The binder covered a broad surface of adenylate kinase from Thermoplasma acidophilum: a methionine-lined helical patch edged with charges, a neighbouring hydrophobic stretch, and an arginine-bearing loop. Its second helix lay at the centre, flanked by the first and third. All structures and binding outcomes here were computed, not measured.

Target: MRSVITGVAGVGKTTVLDIVSKETGIKIVNYGTLMFDLAKKRGLVENRDQMRKLSRDIQIDLQKNAATEIGRMEDVIVDTHMSIKTPFGYLPGLPEWVLREINASAFIIIEADPELILRRRQNDPTRARDEDSVESIREHQEINRAFAAAYSIFSGATVKIITNEEGKPDKAAHDIIKVIAVD

Starting binder: MSASNYTDEEYFAKLQEIVKDVKEKYGGSTGPAARAQFLWDIYFFVIIFDDPDENLIDRAFDLFLQ

Predicted complex (target, then binder):
Amino acid sequence: MRSVITGVAGVGKTTVLDIVSKETGIKIVNYGTLMFDLAKKRGLVENRDQMRKLSRDIQIDLQKNAATEIGRMEDVIVDTHMSIKTPFGYLPGLPEWVLREINASAFIIIEADPELILRRRQNDPTRARDEDSVESIREHQEINRAFAAAYSIFSGATVKIITNEEGKPDKAAHDIIKVIAVD
Amino acid sequence: MSASNYTDEEYFAKLQEIVKDVKEKYGGSTGPAARAQFLWDIYFFVIIFDDPDENLIDRAFDLFLQ
């Protein structure tokens, strides 16, 4: 089963996915890392910084190659973005050619209370926020649902929203395992 | 899982290069073609470098529009 998982920064995705990986042994693939690994294997780049210097045609081709590799996997969680927030609006995280090649069975959104997410972001010394807000975080989570719904129509997949409650990452991980387990 | 090895300053320096490269390619224009290329470059950057601080993305857009 191929699943795509997202969650906004501060949602606790890494903690939840570490539990899923330890309990099931399922492969978790970060989409950007796979593209970089394929580019290195093709001799196109030596480091990540060089990825942005590749032509747009090559960058699109790497996306297709990564999606094709994922599409050959029987059991995988793809870690990537449903949407990307910008001042010009939200960009879709999954273009049509990526969706076609991945052929996912499920789109899983890890969500959390926007106030909890805001608190986590404010306590992170690596992040500076002068306009971060509960309402902005709530909106991004809602937009991720909208994009996942569009992707599910195109793919014929399900959309599952899983709440990562404070102090209960094991519960969120087990809810994910129920979605990805096919017996 | 991916790990960030860059400071905010290092991430922003990469975003500044994107703005500079797009502006050079389009003669300083911020018209539709330049915007499309900039949006693509931001999209690709976010996918490759995983979860840059949204504040840094906002600052890059401010530079692009100058």

Each design added three mutations to the parent, meaning the best binder so far.

## Design 1

Tyrosine in place of Arg35 and tryptophan in place of both Ile48 and Phe61 rendered the binder neither more nor less potent in the prediction. Trp48 lost the target's Gly32 but kept its Met35 and Met51 and reached its Arg52 and Gln59, perhaps an even trade. The starting binder remained the parent.

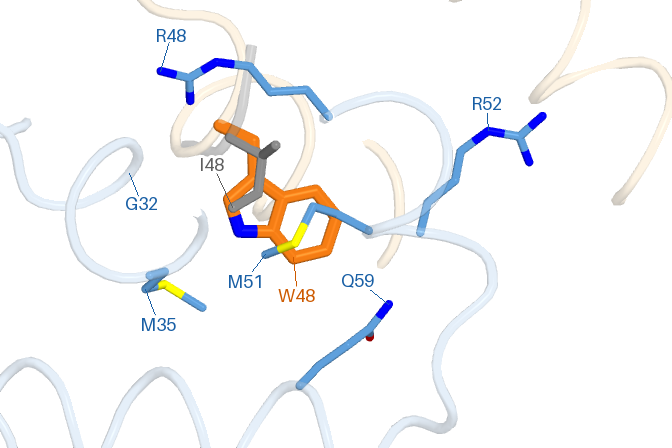
Tryptophan in place of Ile48 near target Met35 and Met51, with the old side chain gray, the new orange and target residues blue. The close-ups each come from a single predicted structure, whose polar contacts are dashed; the discussion ignores those that don't recur across predictions.

## Design 2

Summary for phenylalanine in place of Leu39, tyrosine in place of Phe44 and threonine in place of Ile48: a large predicted setback. Phe39 lost the target's Leu91, and Thr48 its Gly32 and Met35. Tyr44's new hydrogen bond to the target backbone may have been poor compensation for thinner hydrophobic packing.

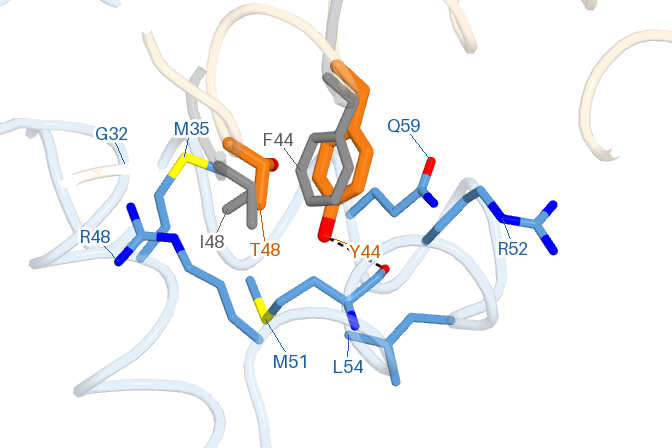
Tyrosine in place of Phe44 and threonine in place of Ile48, near target Met35 and Met51.

## Design 3

Computed for valine in place of Asp8 and asparagine in place of both Asp51 and Asp53: tighter binding. Val8 rested against target Arg127, Asn53 hydrogen-bonded to the backbone of target Thr126, and Asn51 made no lasting contact. Shedding three negative charges may have eased the cost of displacing water. This design became the parent.

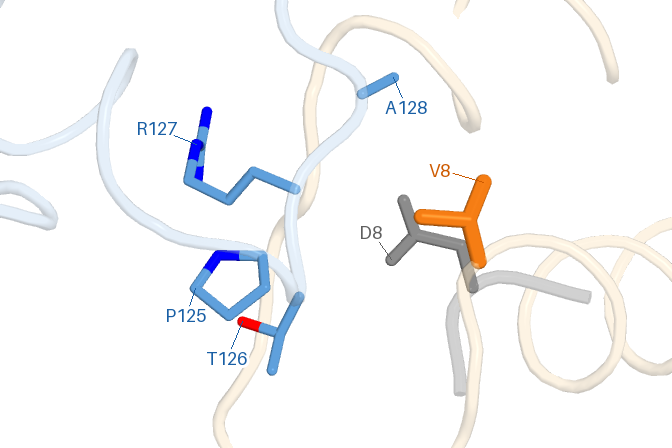
Valine in place of Asp8, near target Thr126 and Arg127.

## Design 4

Aspartate in place of Met1, tryptophan in place of Arg35 and glutamine in place of Ile48 left predicted potency about the same. Gln48 kept the backbone hydrogen bond to target Arg48 but lost the same contacts as Thr48, so those losses alone probably did not explain design 2.

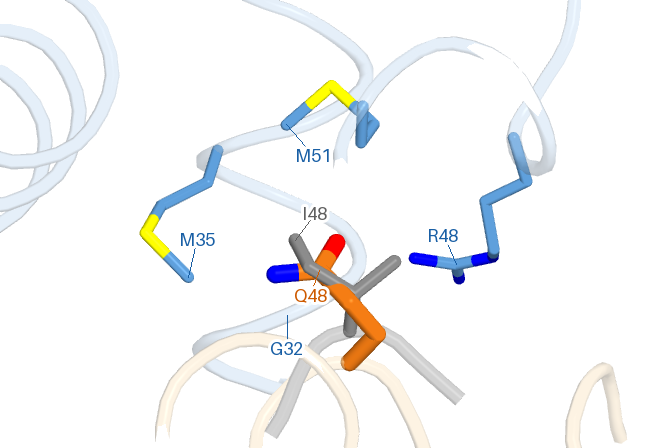
Glutamine in place of Ile48, near target Arg48 and Met51.

## Design 5

Glutamate in place of Met1, leucine in place of Val46 and glycine in place of Asn53 amounted to a predicted setback. Gly53 gave up the hydrogen bond to target Thr126. Leu46 still touched target Ile84, but the binder's Ile47 no longer did, suggesting that the larger side chain displaced its neighbour.

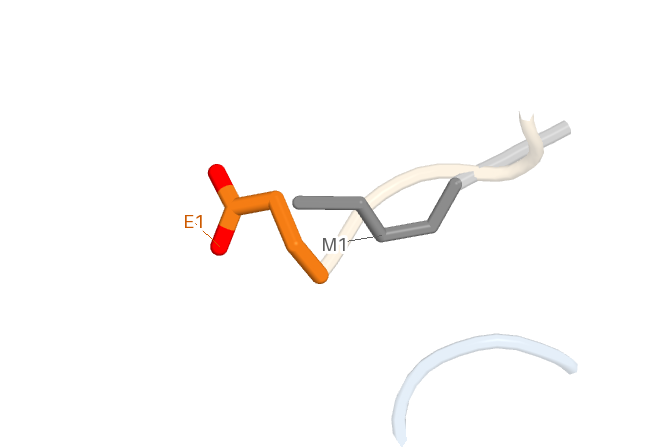
Glutamate in place of Met1, with the parent overlaid on the new pose and no target residue near enough to draw.

## Design 6

Computed for tyrosine in place of Asp21, aspartate in place of Glu54 and lysine in place of Asn55: weaker binding. Uncharged Tyr21 forfeited salt bridges to the target's Arg52 and Lys53, a plausible cost. Asp54 traded a bridge to target Arg127 for one to target Arg121, while Lys55 lay along the target's Glu131 and Asp132.

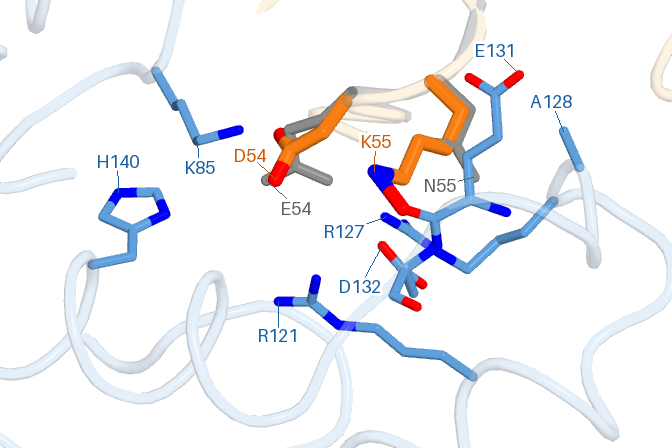
Aspartate in place of Glu54 and lysine in place of Asn55, near target Arg121 and Glu131.

## Design 7

Glutamine in place of Phe44, histidine in place of Pro52 and tyrosine in place of Leu56 made the modelled binder about as potent as its parent. Gln44 kept only target Gln59, leaving both methionines. His52 gained the target's Ile84 and Lys85, possibly offsetting that loss.

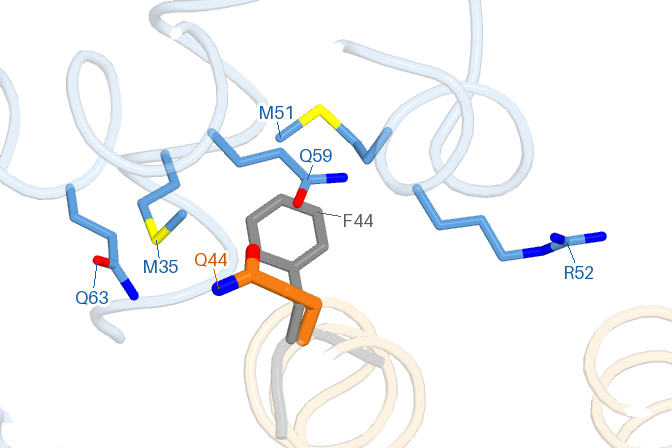
Glutamine in place of Phe44, near target Met35, Met51 and Gln59.

## Design 8

Summary for arginine in place of Met1, proline in place of Val8 and methionine in place of Phe44: a predicted improvement. Pro8 touched target Thr126 as well as Arg127, while Arg1 only grazed the target. Flexible Met44 kept the target's Met35 and Gln59 but lost its Met51 and Arg52, so the contacts did not clearly explain the gain. All three mutations were carried forward.

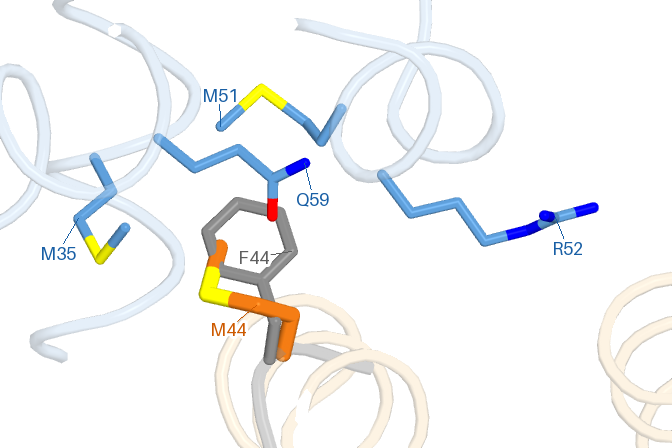
Methionine in place of Phe44, near target Met35 and Gln59.

## Design 9

Computed for proline in place of Met44, alanine in place of Phe49 and valine in place of Phe61: much weaker binding. The binder could not be placed reliably, leaving its contacts unknown. Proline may have disrupted the central helix, and the smaller residues removed rings that had covered the target's Arg48 and Phe88.

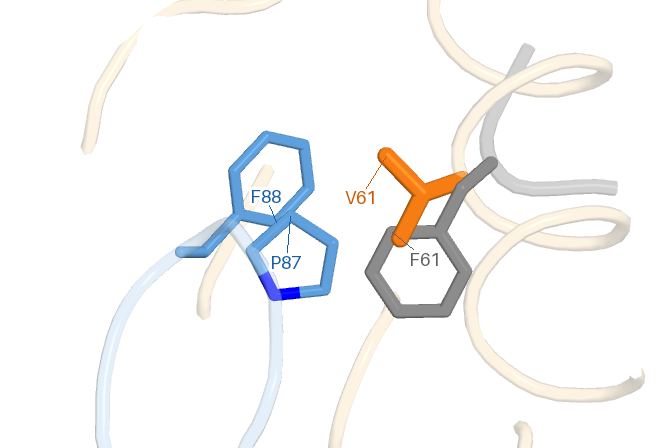
Valine in place of Phe61 near target Pro87 and Phe88, with the parent overlaid on the new pose.

## Design 10

Aspartate in place of both Arg1 and Ile48, with asparagine in place of Ile57, rendered the binder far less potent in the prediction. Asp48 formed a salt bridge with the target's Arg48 but abandoned its Gly32, Met35 and Met51. A charge beside that greasy patch was probably costly; the other two positions scarcely met the target.

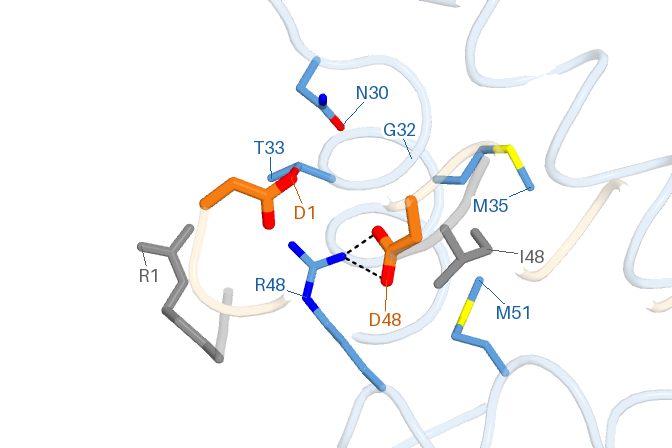
Aspartate in place of Ile48 and Arg1, near target Met35 and Arg48.

## Design 11

Aspartate in place of Gln37, alanine in place of Asn55 and asparagine in place of Asp58 added up to a neutral change in predicted binding. Asp37 turned a hydrogen bond with target Arg56 into a salt bridge. Ala55 lost hydrogen bonds to target Asp130, while Asn58 gained one to target Glu131; these changes may have cancelled.

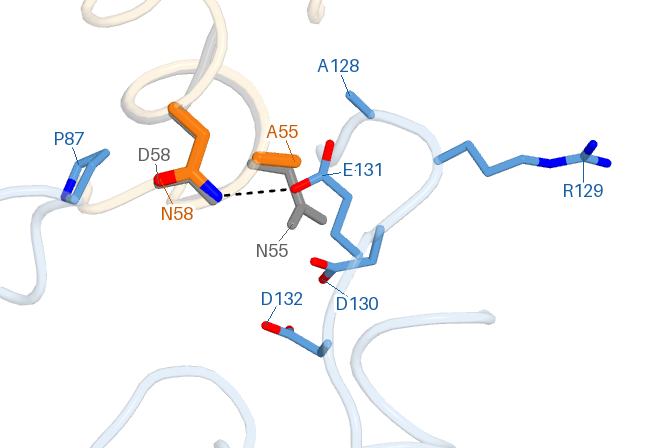
Alanine in place of Asn55 and asparagine in place of Asp58, near target Asp130 and Glu131.

## Design 12

Computed for histidine in place of Met44, tyrosine in place of Ile47 and lysine in place of Asn55: much weaker binding. His44 lost target Met35, while Tyr47 added hydrogen bonds to the target's Thr80, His81 and Gly93. Packing slipped elsewhere, so accommodating the bulky ring may have cost more than those bonds returned.

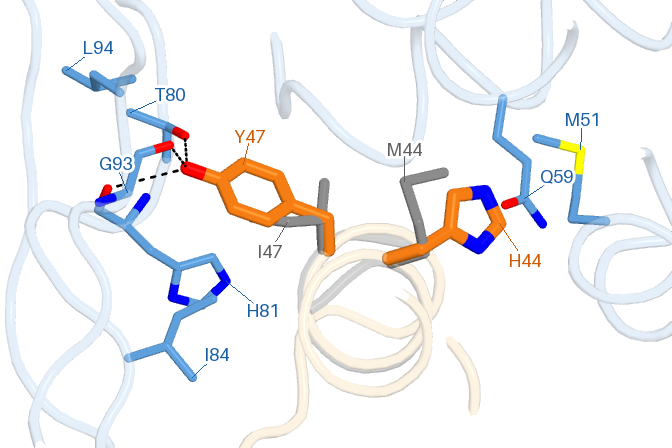
Tyrosine in place of Ile47 and histidine in place of Met44, near target His81 and Gln59.

## Design 13

Tryptophan in place of Val46, tyrosine in place of Phe49 and serine in place of Ile57 lowered predicted potency. Tyr49 hydrogen-bonded to target Asp49, but Trp46 merely brushed target Ile84, against which valine had packed. Together with design 5, this suggested limited room at position 46.

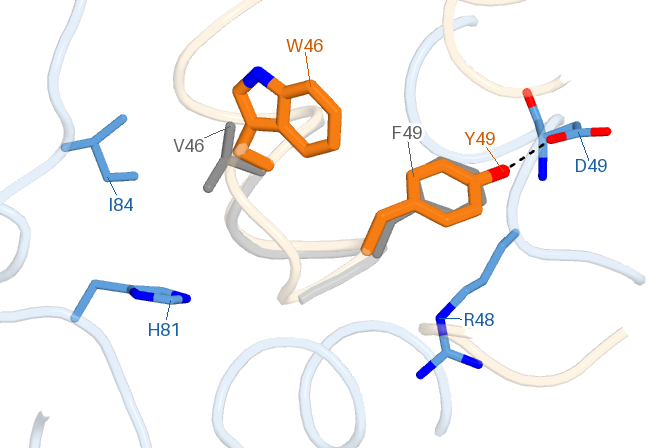
Tyrosine in place of Phe49 and tryptophan in place of Val46, near target Asp49 and Ile84.

## Design 14

Summary for aspartate in place of Gln37, histidine in place of Phe49 and alanine in place of Asn55: a slight predicted improvement. Asp37 again paired with target Arg56, and His49 stayed against target Arg48 while hydrogen-bonding to target Asp49. Design 11 shared two of these mutations, so the edge plausibly came from His49 or from retaining the binder's Asp58. This design became the parent.

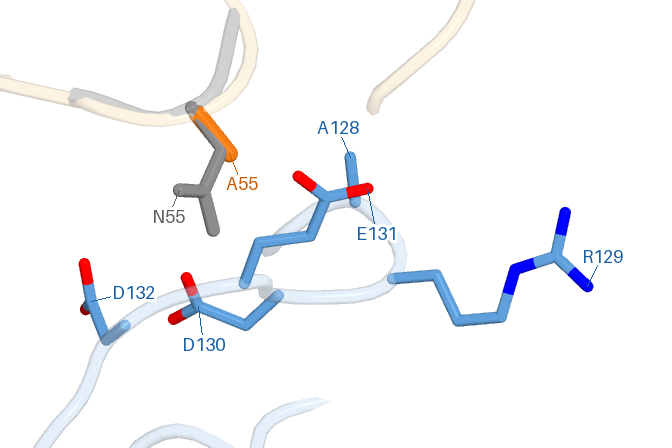
Alanine in place of Asn55, near target Asp130.

## Design 15

Computed for glutamine in place of Pro8, tyrosine in place of Trp40 and lysine in place of His49: weaker binding. Tyr40 hydrogen-bonded to the target's Gln63 rather than its Gln59, and Lys49 paired with target Asp49 but left target Arg48. Reduced ring packing may have outweighed Gln8's new hydrogen bonds to the target backbone.

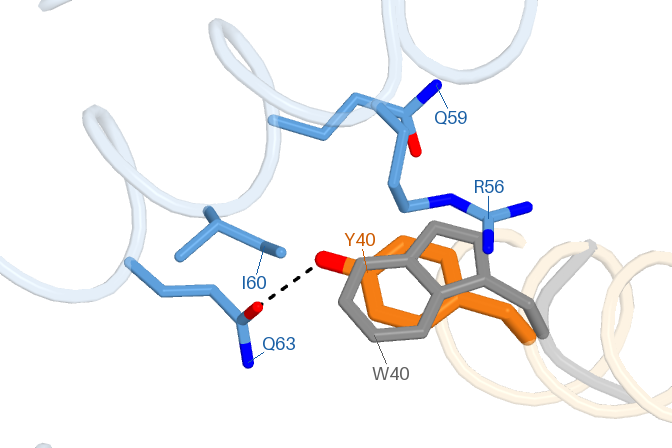
Tyrosine in place of Trp40, near target Gln59 and Gln63.

## The binder and its target

Design 14 was best overall, with predicted binding far better than the start's. It carried Arg1, Pro8, Asp37, Met44, His49, Asn51, Asn53 and Ala55.

Final binder: RSASNYTPEEYFAKLQEIVKDVKEKYGGSTGPAARADFLWDIYMFVIIHDNPNEALIDRAFDLFLQ

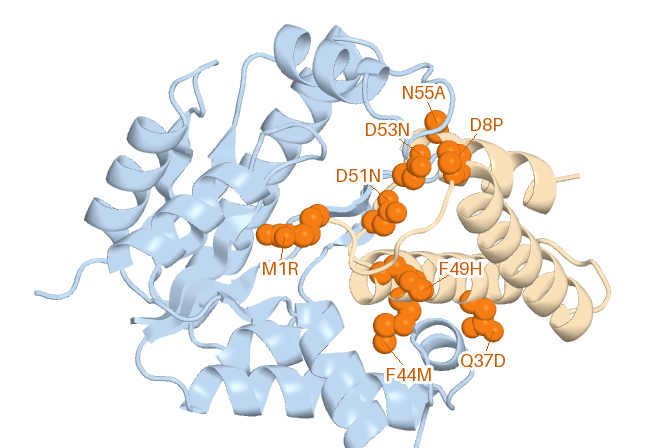
The final complex, with the target pale blue, the binder pale orange and side chains that differ from the start as orange spheres.

Because mutations came in threes, preferences at single positions are inferences. The predictions favored a largely hydrophobic central helix: Trp40 against target Gln59 and Ile60, Met44 and Ile48 against target Met35, and Tyr43, Val46 and Ile47 around target Ile84. The binder's Leu39, Phe61 and Leu65 covered target Phe88.

At the rim, they favored acidic residues at binder positions 21, 37 and 54 facing target arginines, a hydrogen-bonding ring such as histidine at 49, a compact nonpolar residue at 8, and neutral amides at 51 and 53. They disfavored designs with extra bulk at 46 or 47, aspartate at 48, proline within the central helix, or no acid at 21, and added hydrogen bonds were no guarantee of better predicted binding.